Engineer: The target is a putative transcriptional regulator from Methanoregula: MNKKALLTFTKKDEEFVSALVATGTPRTVARVLVYLFKNTEGTMREIEHGTDLNEPQVSIALKHMEDHDWISVSAVAGSGMGRPSKKVALKIPVREIVDMIEEAQKSAIENRLALLKKAKGYVA

The starting binder is an antibody Fv: VH: EVQLVESGGGLVQPGGSLRLSCAASGFDLSYRFIHWVRQSPGKGLEWVARIRSYNDDIRYADSVKGRFTISADTSKNTAYLQMNSLRAEDTAIYYCSRELGGFGEGFGYWGQGTLVTVSS VL: DIQMTQSPILLSASVGDRVTITCRASQDVSNKLAWYQQRTNGSPRLLIYSATNLNSGVPSRFSGSRSGTDFTLTISSLQPEDIADYYCQQLYSFPLTFGAGTKVEIK

Structure prediction before any mutation:
């Protein structure tokens, strides 16, 4: 049997998820990030159970995270049960991922403010 | 404020060696990809190498493989490009750069560049 | 290697003109494409990342678009300070290749 996640989401974990979502991170991505903050790695089943997300939801989140090079996804060839299992691991600490998200949010906010300034010029 | 400062360029004869430095400030270099990119009149912009020292993620362009070595000293927050067996076609301005956010989002930060001239 | 074919090589336009520069990838690069501006004696400056996103501090007259493997940088109203060389770069697969550049000048 694959190792189960040892911790469920605490109130603090749910607050962390909420903060990430409120600042623009998709909820599925935020839940997987918080799971990996606590566990650093996991199989697909461990992540599904630990985040309370179904397989399609986890797959969408992992696609997003792979596109940002935050994680690696590997097939574990020696699983022995017919279909290969997938293992997800952080490539960098979640603290650095949050810094990257913050950097992107600053850029997006500056762009939106510039567009609003332009809009105010039309109604002056 | 994110800053990158290259140094170590100069005039060198073919077959010679030179080490370039990329001093980083405003972020921890070990967790970000640092790239070397060179620019010459004949070839334009050419990606050379990258490193993320936290997990030893290193890549080279084929044109420099075996001759150039990218490395980092995290205690000095500095990346290096050791260039050996230099050829005339290695003559270029060498930039270090960092990606904006994650992989594939573009090189958001660039140094001022350092000139390497390989000539007899 | 993924070849990035940029056109035109030279673009002359008047202040206020709408200017477009195109970049074609030799194969799919997803949205992993960036646009850079380089003024004389300057370093490259990131304008557009992920094909369509405006980088912080870049004027809103710049925009990027994608249709398959064809990418476009648009300057909606050319300004004198936009005289520069412009480059595309794919960041999809190694080596991370650049286009040959487009020189933009005011006529």
């Amino acid at each position: 049997m694959n190792k189960k996640a040892l911790l469920t989401f605490t109130k603090k974990d749910e607050e962390f998820v909420s903060a990430l979502v409120a600042t623009g991170t998709p909820r599925t991505v935020a839940r997987v990030l918080v799971y990996l903050f606590k566990n650093t790695e996991g199989t697909m089943r461990e992540i599904e159970h630990g985040t309370d997300l179904n397989e399609p939801q986890v797959s969408i989140a992992l696609k997003h995270m792979e596109d940002h090079d935050w994680i690696s996804v590997s097939a574990v060839a020696g699983s022995g049960m017919g279909r290969p299992s997938k293992k997800v691991a952080l490539k960098i600490p979640v603290r650095e991922i949050v810094d990257m998200i913050e950097e992107a949010q600053k850029s997006a906010i500056e762009n939106r403010l510039a567009l609003l300034k332009k809009a105010k010029g039309y109604v002056a | 404020e994110v800053q990158l400062v290259e140094s170590g360029g100069g005039l060198v004869q073919p077959g010679g060696s030179l080490r370039l430095s990329c001093a980083a400030s405003g972020f921890d270099l070990s967790y970000r990809f640092i790239h070397w990119v060179r620019q010459s009149p004949g070839k334009g912009l050419e990606w050379v190498a990258r490193i993320r020292s936290y997990n030893d993620d290193i890549r080279y362009a084929d044109s420099v493989k075996g001759r150039f070595t990218i490395s980092a000293d995290t205690s000095k927050n500095t990346a290096y490009l050791q260039m050996n067996s230099l050829r005339a076609e290695d003559t270029a301005i060498y930039y270090c750069s960092r990606e904006l956010g994650g992989f594939g989002e573009g090189f958001g930060y660039w140094g001022q560049g350092t000139l390497v001239t390989v000539s007899s | 290697d993924i070849q990035m074919t940029q056109s035109p090589i030279l673009l002359s336009a008047s202040v206020g003109d709408r200017v477009t520069i195109t970049c074609r990838a030799s194969q799919d690069v997803s949205n992993k494409l960036a646009w850079y501006q380089q003024r004389t004696n300057g370093s490259p400056r990131l304008l557009i990342y992920s094909a369509t996103n405006l980088n912080s501090g870049v004027p809103s007259r710049f925009s990027g678009s994608r249709s398959g493997t064809d990418f476009t940088l648009t300057i909606s109203s050319l300004q004198p300070e936009d005289i520069a060389d412009y480059y595309c770069q794919q960041l999809y697969s190694f080596p991370l290749t650049f286009g040959a550049g487009t020189k933009v000048e005011i006529k």

Where do they meet?

Analyst: All structures and binding outcomes here are computed predictions, with no assay behind them. HC and LC mark the binder's heavy and light chains, and each chain is numbered sequentially.

The site combines helices with loop residues. On the target's loops, Asp69 forms a salt bridge with HC Arg52, while Ile92 and Pro93 lie against HC Tyr54. On its helices, Glu96 meets HC Tyr31, Glu103 pairs with HC Arg32 and HC Arg98, and Ser107, Glu110 and Asn111 face CDR-L2.

Engineer: Is HC Y31F/R52N harmful or helpful?

Analyst: Very harmful, by prediction. In the parent sequence, meaning the best design so far, HC Tyr31 rests against target Pro93 and Glu96, and HC Arg52 touches target Ile92 while pairing with Asp69. The substitutions remove a hydroxyl and a positive charge, and the variant cannot be placed reliably on the target. This design cannot separate their effects.

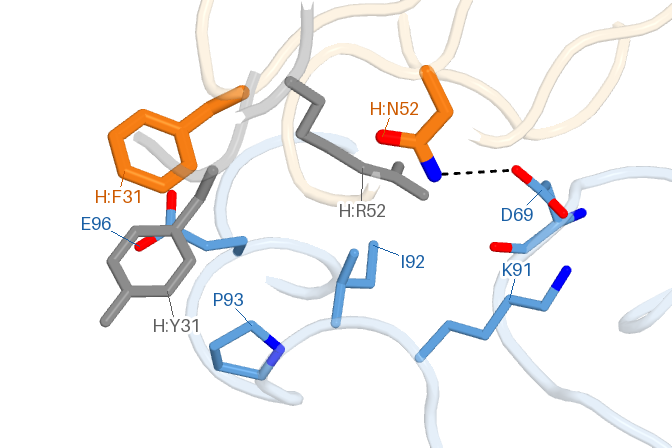
HC Y31F/R52N near target Asp69, Lys91, Ile92, Pro93 and Glu96, with old side chains gray, new ones orange and target residues blue. Throughout, dashed lines are the polar contacts of just the one model drawn; the text counts only contacts that most of the models share.

Engineer: Rank HC N55G against the parent sequence: which binds more strongly?

Analyst: The parent sequence, by a wide predicted margin. HC Asn55 in CDR-H2 only grazes target Lys91, yet with glycine no dependable binding arrangement emerges. That contact hardly explains the loss; glycine may loosen the loop carrying HC Arg52 and HC Tyr54.

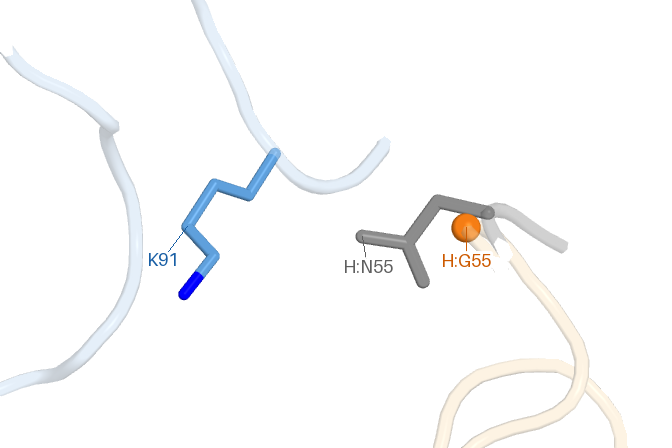
HC N55G beside target Lys91.

Engineer: If the parent sequence acquires LC S56Y, which way does binding move?

Analyst: Probably nowhere; the prediction stays flat. This CDR-L2 serine hydrogen-bonds to target Glu110 and, through a backbone bond, to Ser107. Tyrosine instead lies against target Lys106 and Glu110, while several HC contacts shift. The new packing may offset the lost bonds. Serine stays.

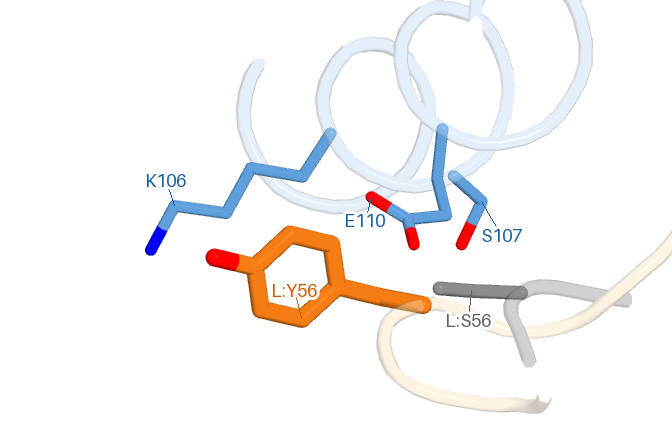
LC S56Y with target Lys106, Ser107 and Glu110.

Engineer: Does HC E105Y retain, exceed or fall short of the parent sequence's binding?

Analyst: It is predicted to exceed it, and is carried forward. HC Glu105 in CDR-H3 scarcely reaches target His68, whereas tyrosine hydrogen-bonds to it and packs against both His68 and Ala104. HC Leu100 and HC Gly101 also gain contacts with target Glu103, as does LC Asn55 with target Ser107. A neutral ring with a hydroxyl plausibly suits this acid-rich surface better than a carboxylate.

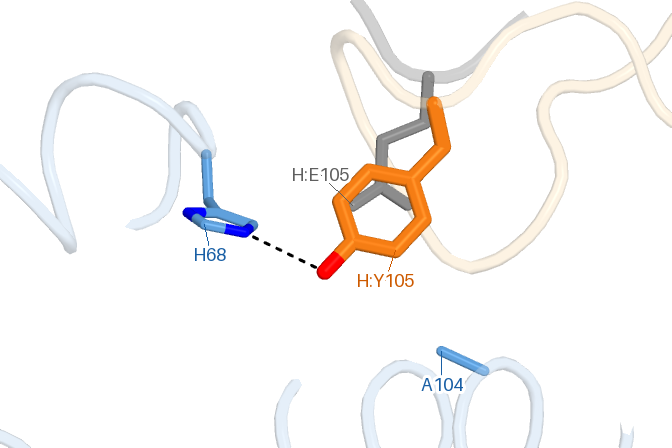
HC E105Y with target His68 and Ala104.

Engineer: Compare HC Y31N with the new parent sequence: which binds more tightly?

Analyst: The parent sequence is predicted to bind far more tightly. Its CDR-H1 tyrosine covers target Pro93 and Glu96, and with asparagine the complex becomes uncertain. Aromatic rings stack well on proline, and a short polar amide probably cannot replace that surface.

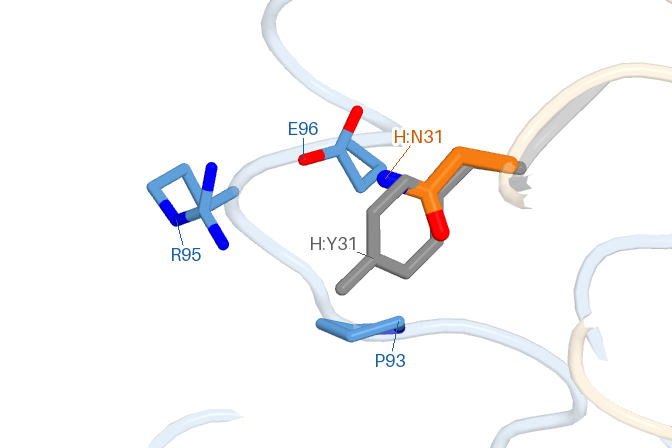
HC Y31N laid onto the parent sequence's pose, with target Pro93, Arg95 and Glu96.

Engineer: Is HC G101F harmful or helpful?

Analyst: Helpful, by prediction, so it joins the parent sequence. The CDR-H3 glycine offers a backbone hydrogen bond to target Glu103. Phenylalanine instead lies along the target helix, across Glu103, Ala104 and Ser107. HC Leu100 loses its packing against target Glu103, and HC Tyr105 against target Ala104, but the new ring's coverage seems to outweigh these losses.

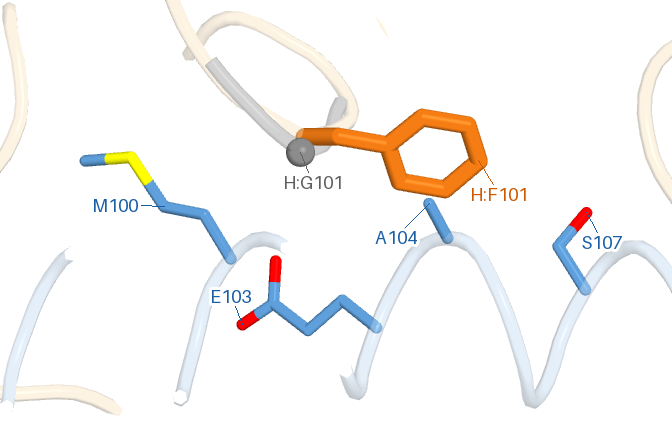
HC G101F with target Met100, Glu103, Ala104 and Ser107.

Engineer: How does HC R52Y/N55E rank against the parent sequence?

Analyst: Far below it in predicted binding. Tyrosine cannot reproduce the salt bridge from HC Arg52 to target Asp69, and glutamate adds a charge where HC Asn55 just brushes target Lys91. The variant has no trustworthy placement, so its contacts are unknown, and neither substitution can be singled out.

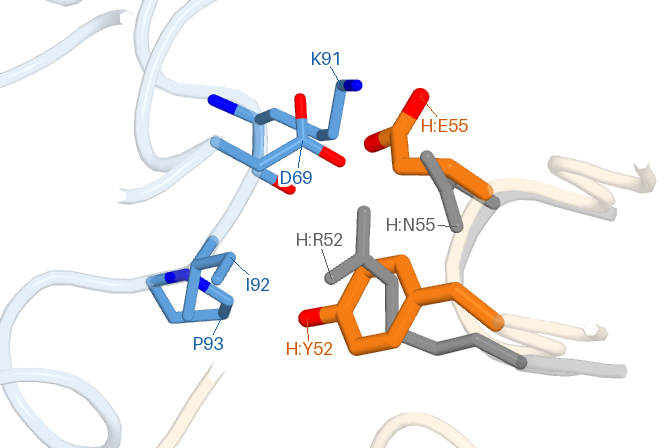
HC R52Y/N55E with target Asp69, Lys91, Ile92 and Pro93.

Engineer: Suppose the parent sequence acquires HC R52N alone. Where does binding go?

Analyst: Sharply downward in the prediction, with no convincing complex. Asparagine has no charge to offer target Asp69 and is probably too short to reach Ile92. This substitution could account for the earlier HC Y31F/R52N result, which leaves the effect of HC Y31F unknown.

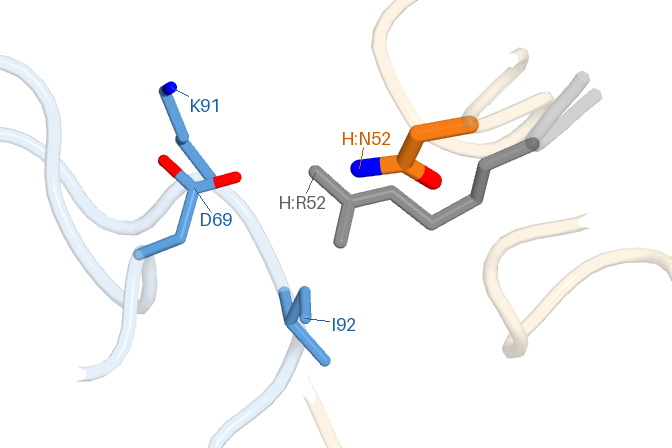
HC R52N with target Asp69, Lys91 and Ile92.

Engineer: Does HC R52L retain the parent sequence's binding, exceed it or fall short?

Analyst: It is predicted to fall short. Leucine keeps the contact with target Ile92 but gives up the salt bridge. HC Arg50 now pairs with target Asp69 and HC Asp57 with target Lys91, while LC Ser60 loses a hydrogen bond to target Lys118. The retained packing and substitute charge pairs may explain why leucine costs less than asparagine.

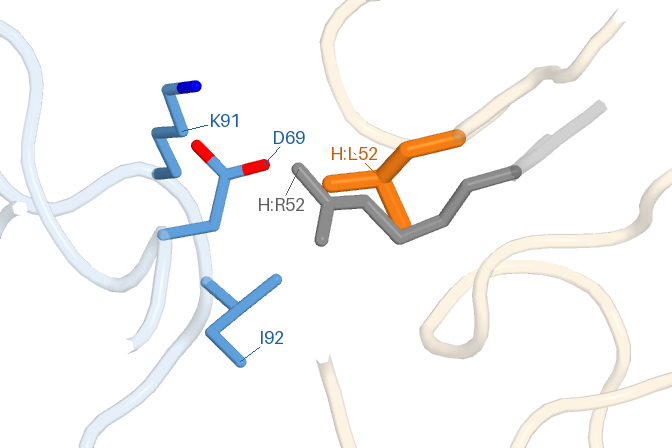
HC R52L with target Asp69, Lys91 and Ile92.

Engineer: Which binds more tightly, HC R32K or the parent sequence?

Analyst: The parent sequence, as modelled. HC Arg32 in CDR-H1 pairs with target Glu103 and leans on Met100. Lysine preserves the salt bridge but loses the methionine contact, and the bond from LC Ser60 to target Lys118 also disappears. Charge alone seems insufficient; arginine's flat guanidinium group may supply useful packing.

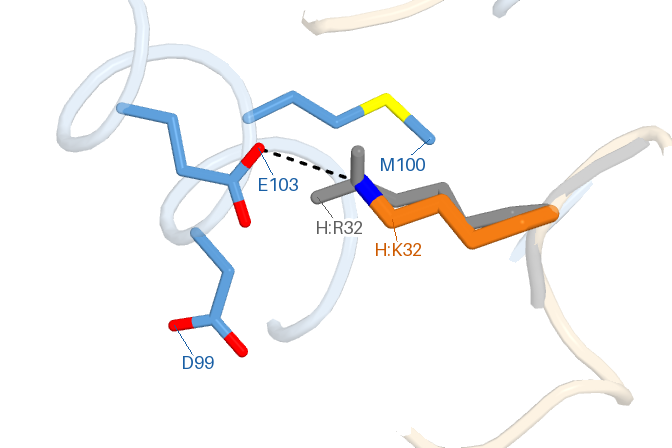
HC R32K with target Asp99, Met100 and Glu103.

Engineer: Does HC Y31K/F101W harm or help?

Analyst: It is predicted to do great harm. Lysine removes the ring resting on target Pro93 and Glu96, while tryptophan enlarges the one lying across target Glu103, Ala104 and Ser107. No reliable bound arrangement remains. The HC Y31N result makes the lost tyrosine a suspect, but tryptophan's own effect is unresolved.

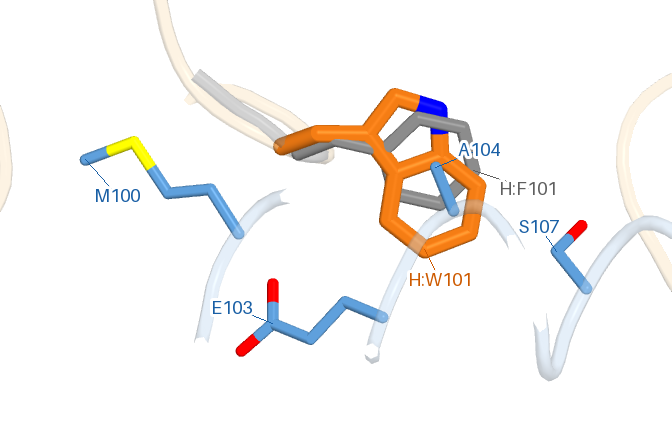
HC F101W laid onto the parent sequence's pose, with target Met100, Glu103, Ala104 and Ser107.

Engineer: Rank HC F103A against the parent sequence: which is stronger?

Analyst: Neither; their predicted binding looks equivalent. HC Phe103 in CDR-H3 sits against target His68 and Asp69, whereas alanine merely skims those residues and Asp67. The ring apparently contributes little despite being at the interface. The parent sequence is unchanged.

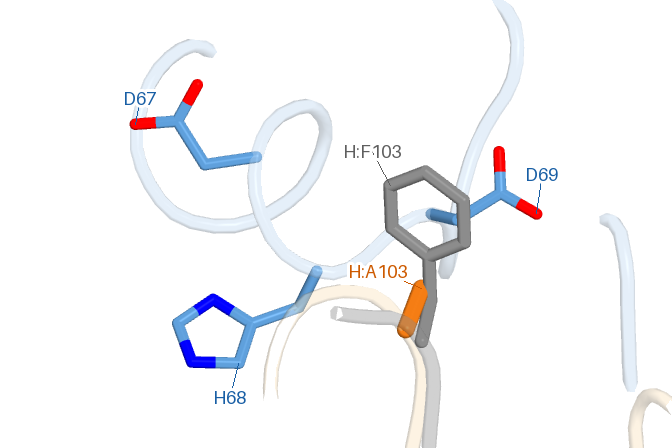
HC F103A with target Asp67, His68 and Asp69.

Engineer: And if it acquires HC F103K, which way does binding move?

Analyst: It is expected to stay flat. Lysine gives up the packing against target His68 but still touches Asp69 and adds a salt bridge to it. LC Lys32 also gains one with target Asp67. The cost of taking water away from these charges may cancel their attraction. Phenylalanine stays.

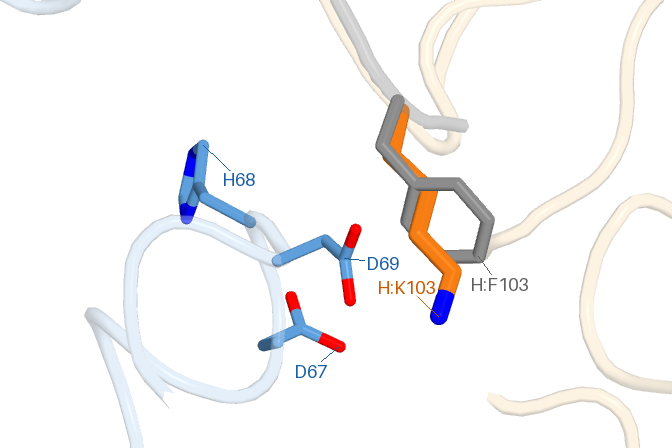
HC F103K with target Asp67, His68 and Asp69.

Engineer: Does LC Y92N/F94V retain, exceed or fall short of the parent sequence's binding?

Analyst: It exceeds it in the prediction, and both substitutions are kept. Neither CDR-L3 position makes a consistent target contact, before or after. Elsewhere, HC Tyr54 gains packing against target Lys91, which also comes near the like charge of HC Arg52. Smaller side chains might let neighbouring loops settle differently, but the contacts do not clearly explain the gain, and neither substitution can be credited alone.

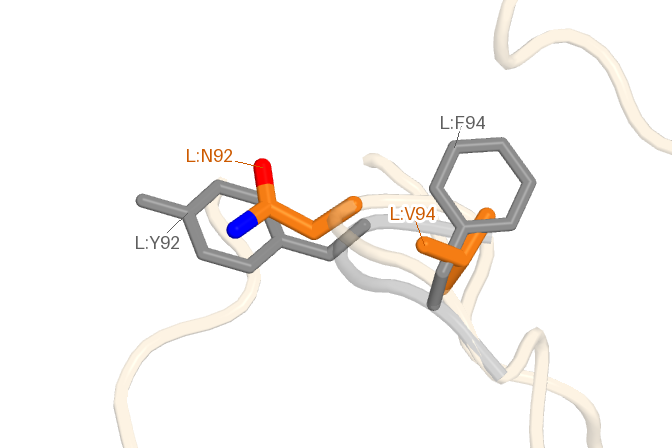
LC Y92N/F94V, with no target residue close enough to be drawn.

Engineer: Compare HC R52K with this parent sequence: which binds more tightly?

Analyst: The parent sequence is predicted to. Lysine maintains the salt bridge to target Asp69 but loses the Ile92 contact, and HC Tyr54 no longer packs against target Lys91. Lysine and leucine each preserve one of arginine's roles and each falls short, suggesting that both roles matter.

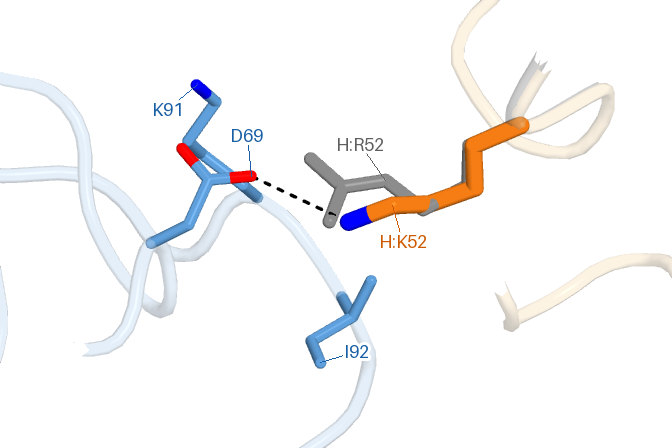
HC R52K with target Asp69, Lys91 and Ile92.

Engineer: Is LC N55Q harmful or helpful?

Analyst: Neither, by prediction. In this parent sequence, LC Asn55 in CDR-L2 has only a glancing contact with target Asn111, and the longer glutamine finds no lasting partner. There seems little to lose with this exchange, and asparagine stays.

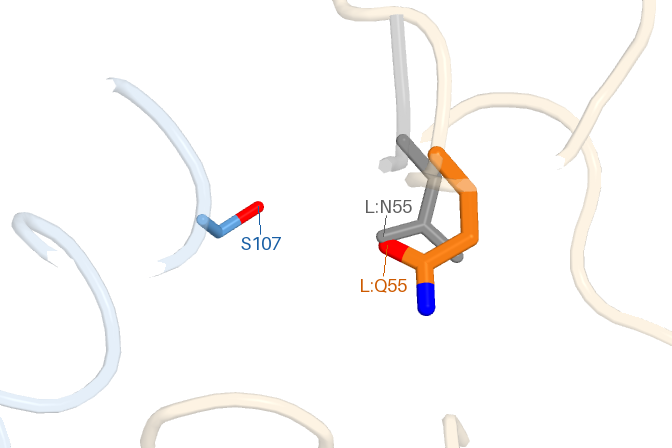
LC N55Q near target Ser107.

Engineer: Which design is best overall?

Analyst: The one combining HC E105Y/G101F with LC Y92N/F94V. It is predicted to bind far better than the start, with a confidently modelled interface: VH: EVQLVESGGGLVQPGGSLRLSCAASGFDLSYRFIHWVRQSPGKGLEWVARIRSYNDDIRYADSVKGRFTISADTSKNTAYLQMNSLRAEDTAIYYCSRELFGFGYGFGYWGQGTLVTVSS VL: DIQMTQSPILLSASVGDRVTITCRASQDVSNKLAWYQQRTNGSPRLLIYSATNLNSGVPSRFSGSRSGTDFTLTISSLQPEDIADYYCQQLNSVPLTFGAGTKVEIK

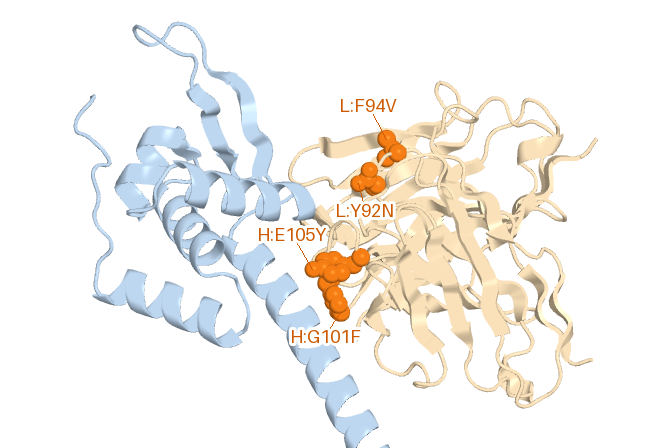
The whole final complex, with the target pale blue, the binder pale orange and side chains that differ from the start as orange spheres.

Engineer: What does this target want from a binder?

Analyst: The predictions favor arginines that pair with an acid while packing against a nearby hydrophobic residue: HC Arg52 with target Asp69 and Ile92, and HC Arg32 with target Glu103 and Met100. They also favor aromatic rings: HC Tyr31 on target Pro93 and Glu96, HC Phe101 along the target helix from Glu103 to Ser107, and HC Tyr105 packing against and hydrogen-bonding to target His68. The smaller pair LC Asn92 and LC Val94 is favored too, perhaps indirectly.

HC 103, LC 55 and LC 56 tolerate the substitutions tried, without predicted gain even from an added salt bridge. The predictions argue against replacing either of those arginines, even with lysine, against trading HC Tyr31 for a small polar residue, and against glycine at HC 55, however slight that position's contact with the target.